A minibinder on the sheet of a ferroxidase

The starting design is a helical minibinder of 65 residues that lays its first and third helices across the strands of a ferroxidase from Apocrita. All structures here, and all verdicts on whether binding rises, falls or holds, come from computation rather than measurement.

Target sequence: MNLASNSVSADYRGVAEYRYKIHELTAATARAGTDSADLGASFYYRNIRLINFDKVSTETLESLSEKFDEIIEETTHLQEADVSYGDGVLTIKFGHDYGTYVINRQIPNQQIWLSSPTSGPKRYDFINGSWIYKHDGRALHELLNEEISNIVKSSVSFDECSYSIKAK

Starting binder sequence: MTEAEKEALRHNLEMYADYLEKNPSLDPSVIARFRRRAKVAADGGYREYFEVIDLFWELVDRRYR

A model of the two together, with the target as the first chain:
């Protein structure tokens, strides 16, 4: 029976199902009047944020994956380094001495999570076009500029990646 | 997931447990349970790994209350 596995997969692919349901509820709310509009609008905005999160988080991880590939190819003293990206999870192995970075989408929280072997875990909210860690106000890409430059022993920049705080 | 990937994830979770352990307000039995789950989490793939990370944040958030 394949029905149960469909519900497990829906965390990412269920965006289309939620979008369809939101459109139906929004239309019904508009026909029903003001009281229903408040409920429909609240549900509508939560699901619009989820659809937007899917887009911006995917573009963020894809551009980071491409940048990490470039960095690894240019960094000859890190022979063990490797980048793997799939299913919303970006893994960057720097070898035994520097550890492994994991950057993933956390859909229920609408966040990007970072597991840094250097500075510990961080969780980032999408705020004003960039990914911000609320506890220190610093952007994901700023942290990567600093930590990855230290690992590869040269100045690297993630500033041109999608949704970097300094993009555009 | 390869055995090397699982080991990297376990190493990360050990570092997060060490972070929790530095807070004297957390009950040692809670941290011990976190470490036990962390040891096997990568065997369940990224889903289990992120569930342990979610538990980590829950424990961190309680500490600031």
């Amino acid at each position: 029976m394949n029905l149960a596995s469909n519900s497990v997969s829906a965390d990412y692919r269920g965006v289309a199902e939620y979008r369809y349901k939101i459109h139906e509820l929004t239309a019904a709310t508009a026909r029903a009047g003001t009281d229903s509009a408040d409920l429909g609008a609240s549900f509508y905005y939560r699901n619009i944020r989820l659809i937007n999160f899917d887009k911006v988080s995917t573009e963020t991880l894809e551009s980071l994956s491409e940048k990490f590939d470039e960095i690894i190819e240019e960094t000859t003293h890190l022979q063990e380094a490797d980048v793997s990206y799939g299913d919303g999870v970006l893994t960057i192995k720097f070898g035994h001495d520097y550890g492994t970075y994991v950057i993933n989408r956390q859909i229920p929280n609408q966040q990007i999570w970072l597991s840094s072997p250097t500075s510990g875990p961080k969780r980032y909210d999408f705020i004003n076009g960039s990914w911000i860690y609320k506890h220190d106000g610093r952007a994901l890409h700023e942290l990567l500029n600093e930590e990855i430059s230290n690992i590869v022993k040269s100045s690297v920049s993630f500033d041109e990646c999608s949704y970097s705080i300094k993009a555009k | 997931m390869t055995e090397a990937e699982k080991e990297a994830l376990r190493h990360n979770l050990e570092m997060y447990a060490d972070y929790l352990e530095k807070n004297p307000s957390l009950d040692p039995s809670v941290i011990a349970r976190f470490r036990r789950r962390a040891k096997v989490a990568a065997d369940g793939g990224y889903r289990e790994y992120f569930e342990v990370i979610d538990l980590f944040w829950e424990l961190v958030d309680r500490r600031y209350r």

On the binder's first helix, E5 forms a salt bridge with target K93, A8 and N12 meet target T100, M15 rests on target P117, and Y16 lies along target S115, G120 and P121. On the third helix, Y46 and F50 cover target V89, Y49 hydrogen-bonds to target S115, I53, D54 and W57 surround target W113, F56 touches target P121, and D61 pairs with target R123. Each variant carries substitutions in the binder and is compared with the incumbent, the best design so far.

L9V + F50Q is predicted to leave binding about unchanged, and the starting design stays. V9 gives up a glancing contact with target V102. F50 covers target V89, V102 and N104, whereas the polar Q50 only grazes target Q106 and N109. The binder adopts a different pose, so the tie does not show that the ring is dispensable in the original one.

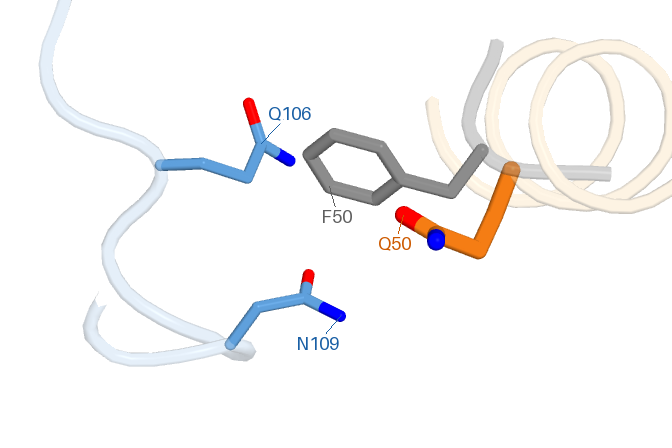
F50Q near target Q106 and N109, with the old binder laid onto the new pose; in close-ups the old side chain is gray, the new one orange and target residues blue. Dashes in these pictures mark polar contacts in a single prediction; some don't hold up in repeat predictions, and the text doesn't count them.

Y16F + F50M, placed in the incumbent, shifts predicted binding sharply for the worse. No reliable pose emerges. F16 lacks the hydroxyl that can bond to target S115, and M50 offers a flexible chain in place of a flat ring over target V89 and V102. Either loss could be responsible.

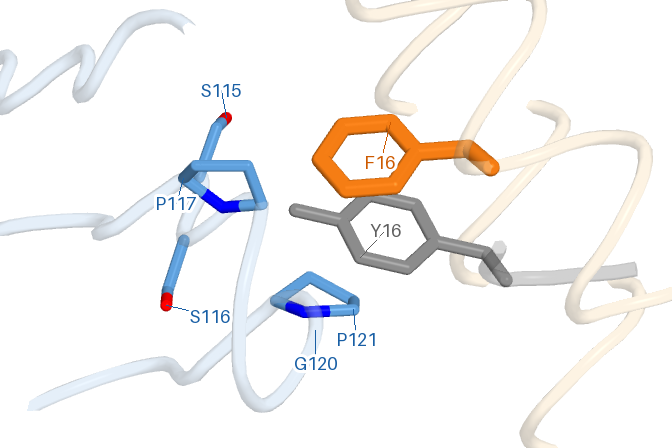
Y16F beside target S115, P117, G120 and P121.

A8S + F50N is expected to make the binder hold far less tightly, and its placement becomes uncertain. Both substitutions put polar groups where nonpolar ones lie against the target, at T100 and around V89 and V102. Serine and asparagine also favor helices less than the residues they replace.

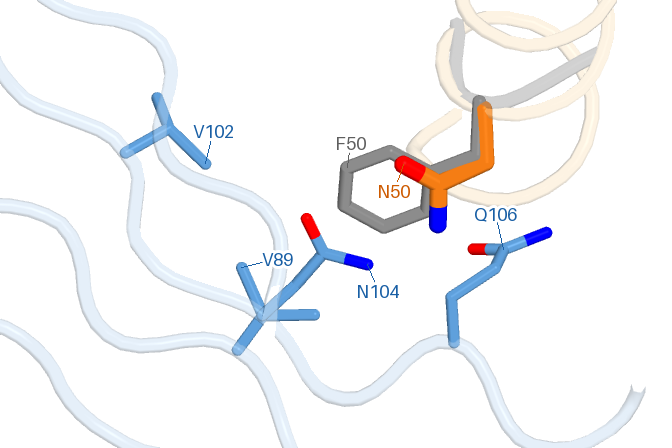
F50N near target V89, V102 and N104, with the variant laid onto the earlier pose.

What H11R + M15K does is boost predicted binding, and this variant becomes the incumbent. H11 has no lasting contact, but the longer R11 reaches target H96. K15 replaces methionine's packing on target P117 with a hydrogen bond to that residue's backbone. The pose shifts, and binder Y16 trades its bond to target S115 for one to the backbone of target S116. Long side chains with hydrogen-bond donors seem to suit these loops, though the credit cannot be divided.

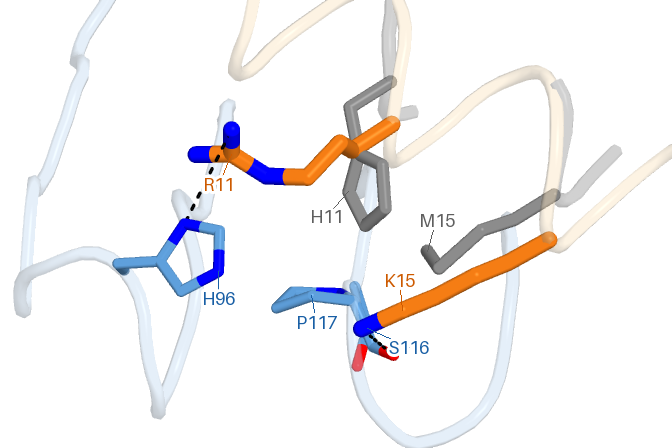
H11R and M15K beside target H96, S116 and P117.

Evaluated next, E5R + R11K greatly hurts predicted binding and yields no dependable pose. R5 sets a positive charge where glutamate pairs with target K93, plausibly turning attraction into repulsion. K11 keeps its charge but lacks the flat guanidinium group that can lie against target H96.

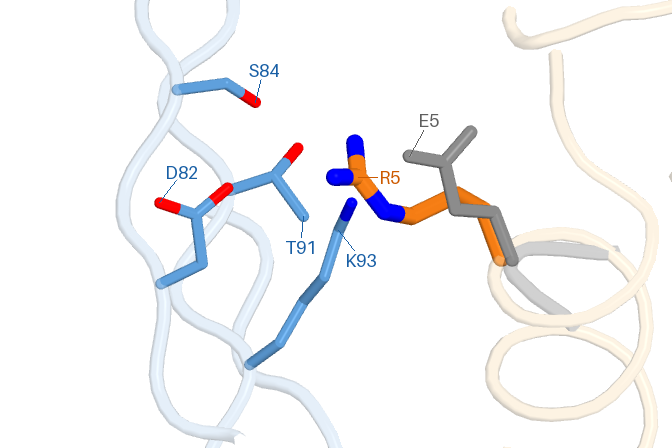
E5R near target D82, T91 and K93, with the variant laid onto the earlier pose.

In the screen, F50N + E51G is predicted to weaken binding greatly, with no settled placement. Asparagine again removes the ring covering target V89 and V102. Binder E51 has no lasting contact to lose, but glycine may loosen the third helix, so the position 50 change need not be the sole cause.

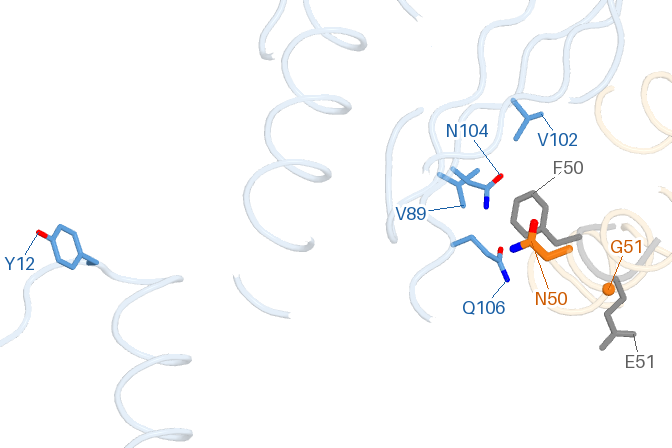
F50N and E51G near target Y12, V89, V102 and N104.

Introducing E5W + E51Y moves predicted binding far downward, and the pose cannot be assigned with confidence. Tryptophan cannot form the salt bridge to target K93, which is the clearest loss. Y51 adds bulk at a position that does not steadily touch the target.

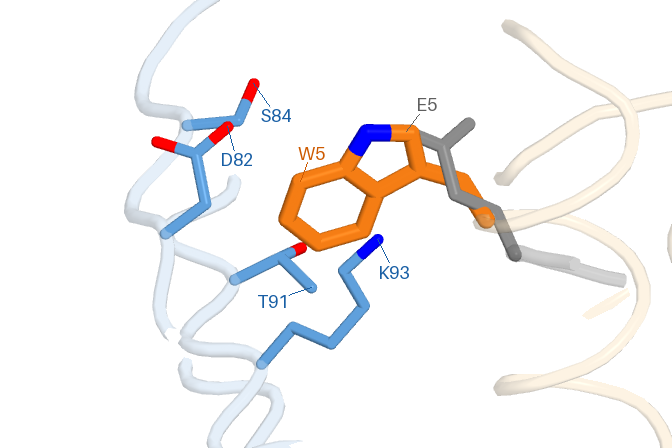
E5W near target D82, T91 and K93.

Put simply, W57K + D61W should make the binder stick far less tightly, according to the prediction. No convincing pose is found. In the incumbent, W57 spreads over target P121, K122, R123 and Y133. Lysine would trade that broad ring for a positive charge beside basic residues, while W61 removes the acidic partner of target R123.

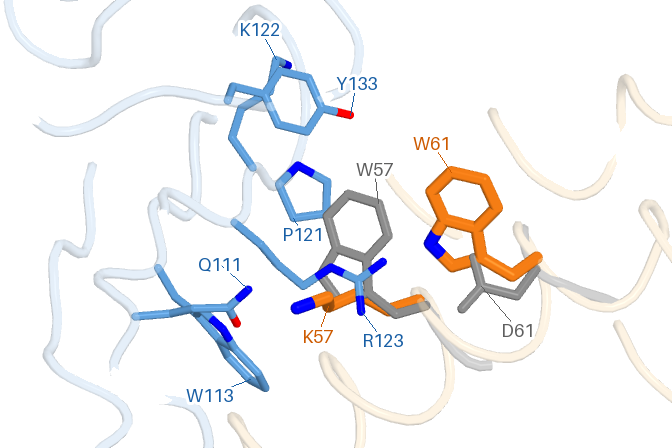
W57K and D61W near target W113, P121, K122, R123 and Y133, with the variant laid onto the earlier pose.

The effect of Y46F + E51A is a large boost in predicted binding, and it becomes the incumbent. F46 keeps the packing on target V89 and V102 while giving up the hydrogen bond to target T91. Binder F50 now also reaches target W113, and the salt bridge from binder D61 to target R123 disappears. A purely nonpolar ring may suit the valines better, and A51, still without a steady contact, may stabilize the helix. The contacts alone do not explain so large a gain.

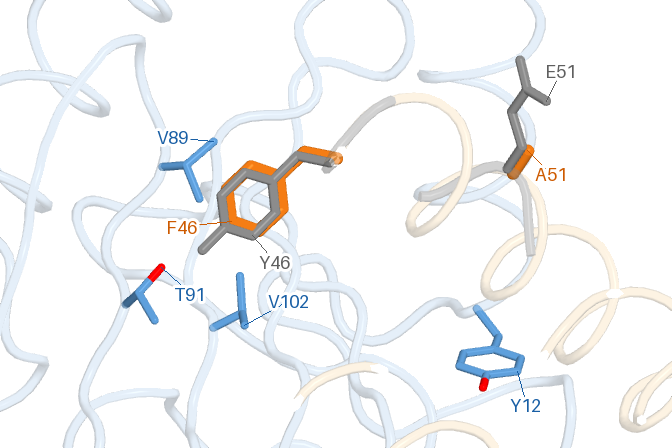
Y46F and E51A near target Y12, V89, T91 and V102.

On evaluation, R47E + D54Q hurts predicted binding. Neither residue at position 47 holds a contact, Q54 lies more fully on target W113 than the aspartate does, and binder D61 regains target R123. These apparent gains do not account for the decline, whose cause may lie in the altered charges.

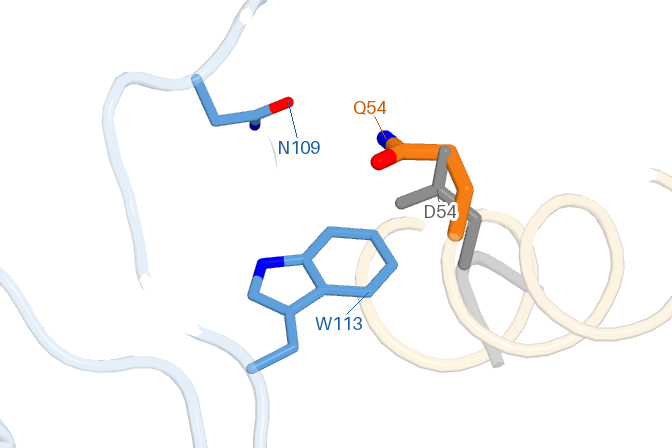
D54Q beside target N109 and W113.

F50M + F56E is predicted to weaken binding greatly. The binder takes a different pose, in which M50 keeps target W113 but leaves V89, V102 and N104. E56 loses the contact that phenylalanine makes with target P121. Proline rings sit well against aromatic faces, and a carboxylate is probably a poor substitute.

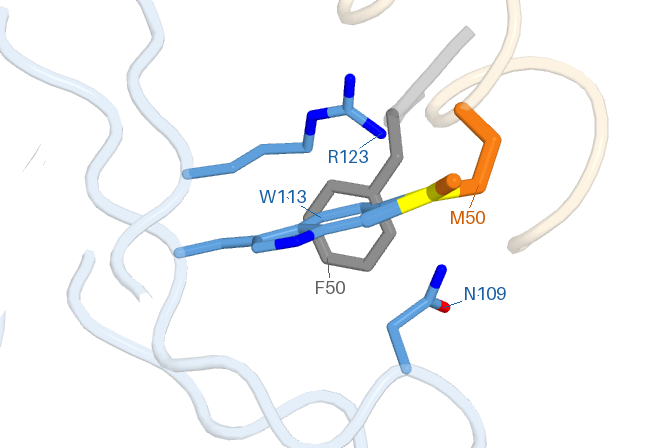
F50M near target N109, W113 and R123, with the old binder laid onto the new pose.

In the incumbent, Y16N + F56I shifts modelled binding very unfavorably. N16 bonds to target S115 and still touches G120, but loses P121 and the S116 backbone. I56 stays on target P121. Binder N12 gains hydrogen bonds to target S115, while the links from E5 to target K93 and K15 to target P117 break. New polar contacts apparently do not make up for these losses and for the missing rings around the proline.

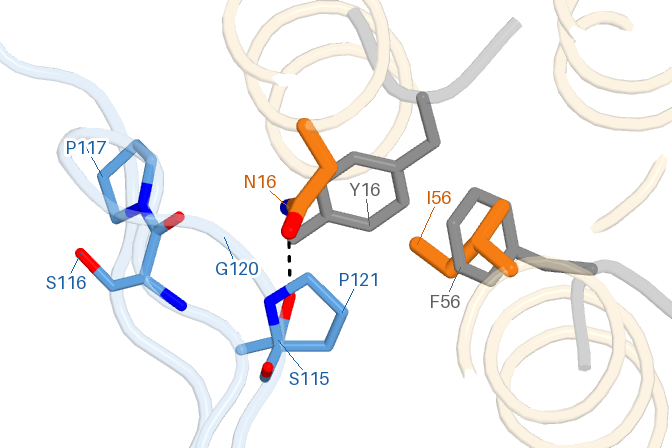
Y16N and F56I beside target S115, S116, G120 and P121.

With F46A + D54E, the binder is expected to stick much less tightly. A46 still touches target V89 but no longer reaches V102, and E54 loses the aspartate's slight contact with target W113. As the pose shifts, binder W57 exchanges target Y133 for W113, and the salt bridge to target K93 goes. The result suggests that position 46 needs enough bulk to span both valines.

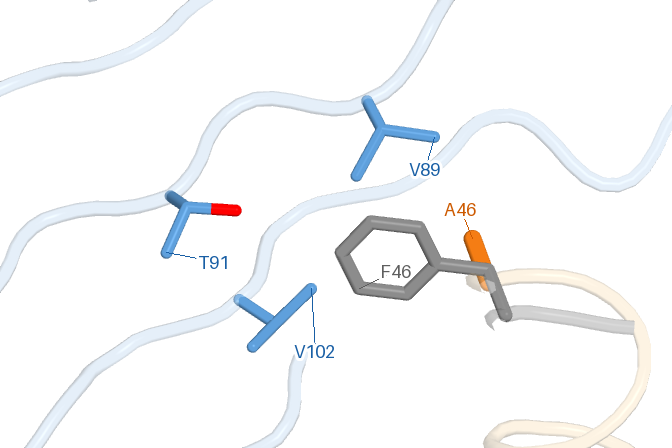
F46A beside target V89, T91 and V102.

What F50Q + W57M does is sharply reduce predicted binding. Q50 retains only target W113, and M57 keeps target P121, R123 and Y133 but loses K122. In the shifted pose, binder D54 pairs with target R123, but the first helix loses its salt bridge to target K93 and its bond to P117. F50Q appeared earlier in a neutral variant, so W57M may be the costlier change, although background and pose both differ.

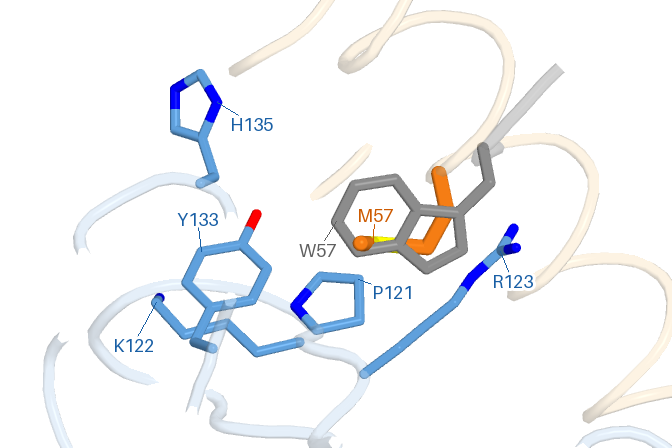
W57M beside target P121, K122, R123 and Y133.

R11Q + F56Q, when evaluated, does great harm to predicted binding. Q11 loses both the packing and the hydrogen bond that arginine now makes with target H96, while Q56 remains on target P121. The first helix resettles, gaining contacts with target V102, S115 and P121 but losing its polar links to K93, S116 and P117. Arginine's reach may help hold this helix in register.

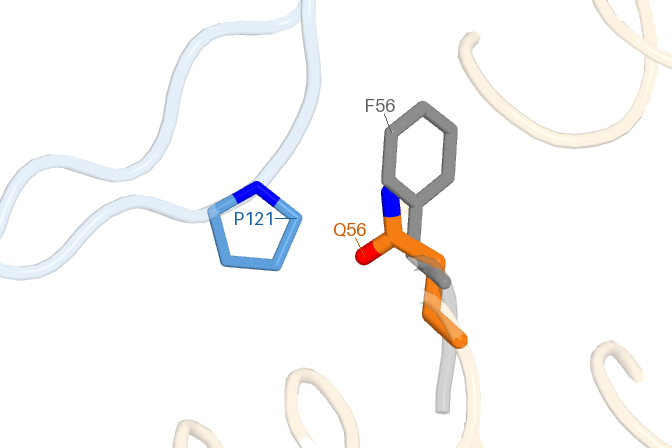
F56Q beside target P121, with the old binder laid onto the new pose.

The screen predicts that A8H + L9I weakens binding severely, and offers no trustworthy pose. A8 sits against target T100, where a histidine ring may not fit. L9 only brushes target V102, but the branching of isoleucine near the backbone could disturb the binder's own helix.

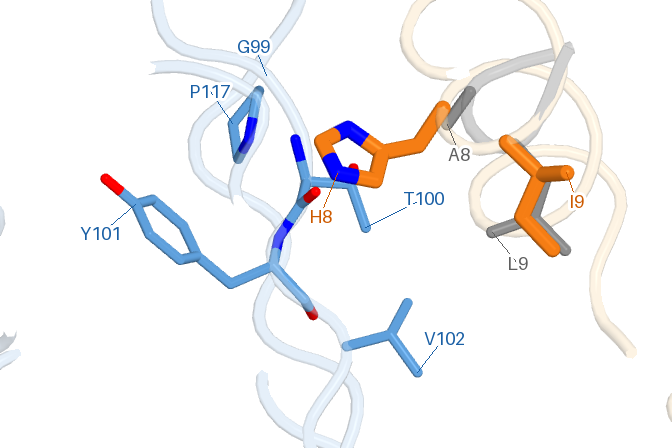
A8H and L9I near target T100, Y101 and V102, with the variant laid onto the earlier pose.

I53W + F56I, added to the incumbent, lowers computed binding greatly and leaves the pose unresolved. I53 already nestles against target W113, so a tryptophan there probably crowds the interface. I56 also takes an aromatic face away from target P121.

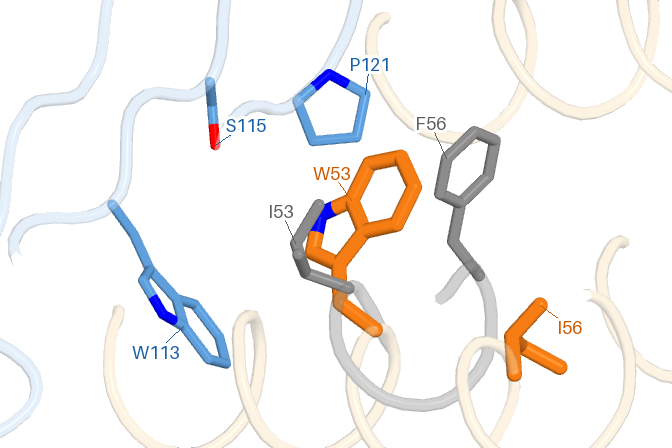
I53W and F56I near target W113, S115 and P121, with the variant laid onto the earlier pose.

R11H + F50N is expected to make the binder grip far less tightly. H11 fails to hold target H96. N50 touches target W113 and makes a backbone hydrogen bond with R123, but abandons V89, V102 and N104. The pose shifts and again loses the salt bridge to target K93 and the bond to P117, consistent with both helices slipping.

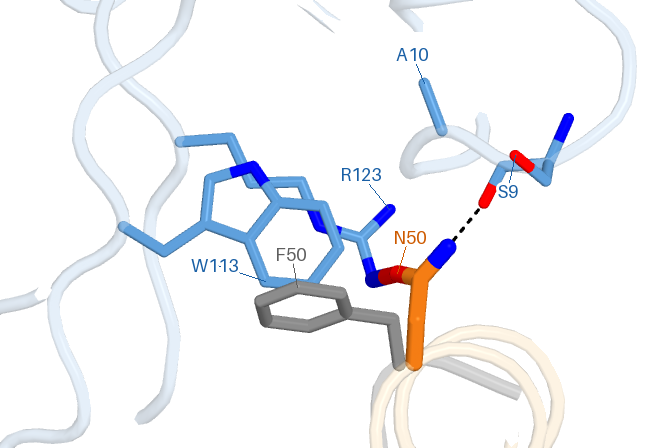
F50N near target W113 and R123, with the old binder laid onto the new pose.

The best design overall carries H11R + M15K + Y46F + E51A. It is predicted to bind far better than the starting design, and its interface is modelled with confidence.

Final binder sequence: MTEAEKEALRRNLEKYADYLEKNPSLDPSVIARFRRRAKVAADGGFREYFAVIDLFWELVDRRYR

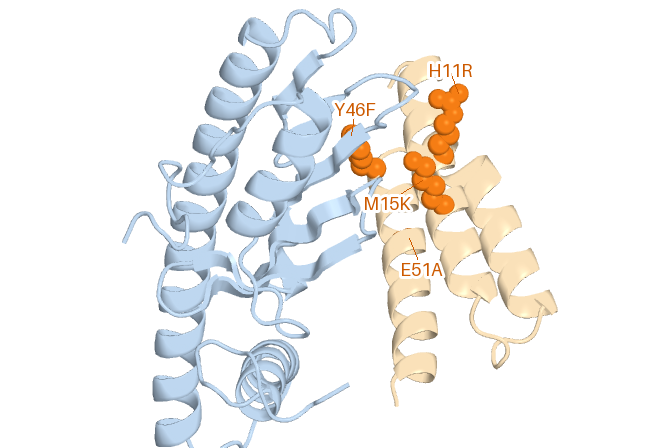
The final complex, with the target pale blue, the binder pale orange and side chains that differ from the start as orange spheres.

Because the substitutions come in pairs, what this target wants is clearer as a pattern than at any single position. On the third helix, the predictions favor nonpolar rings at binder 46 and 50 over target V89 and V102, a moderate aliphatic residue at 53 against target W113, phenylalanine at 56 on target P121, and tryptophan at 57 across target P121 to R123 and Y133. Binder Y49 keeps its hydrogen bond to target S115, and alanine serves at 51, which makes no steady contact.

On the first helix, the predictions favor an acid at binder 5 for target K93, alanine at 8 against target T100, arginine at 11 for target H96, lysine at 15 for the target P117 backbone, and tyrosine at 16 along target S116, G120 and P121. Binder N12 retains its bond to the target T100 backbone. They disfavor added bulk at 8 and 53, loss of the acid at 5, and smaller or more polar replacements for the aromatic rings, with the one tie at position 50 coming in a different pose. The best design does without the hydrogen bond to target T91 and the salt bridge to R123, so preserving every polar contact appears to matter less than covering the sheet and keeping both helices in register.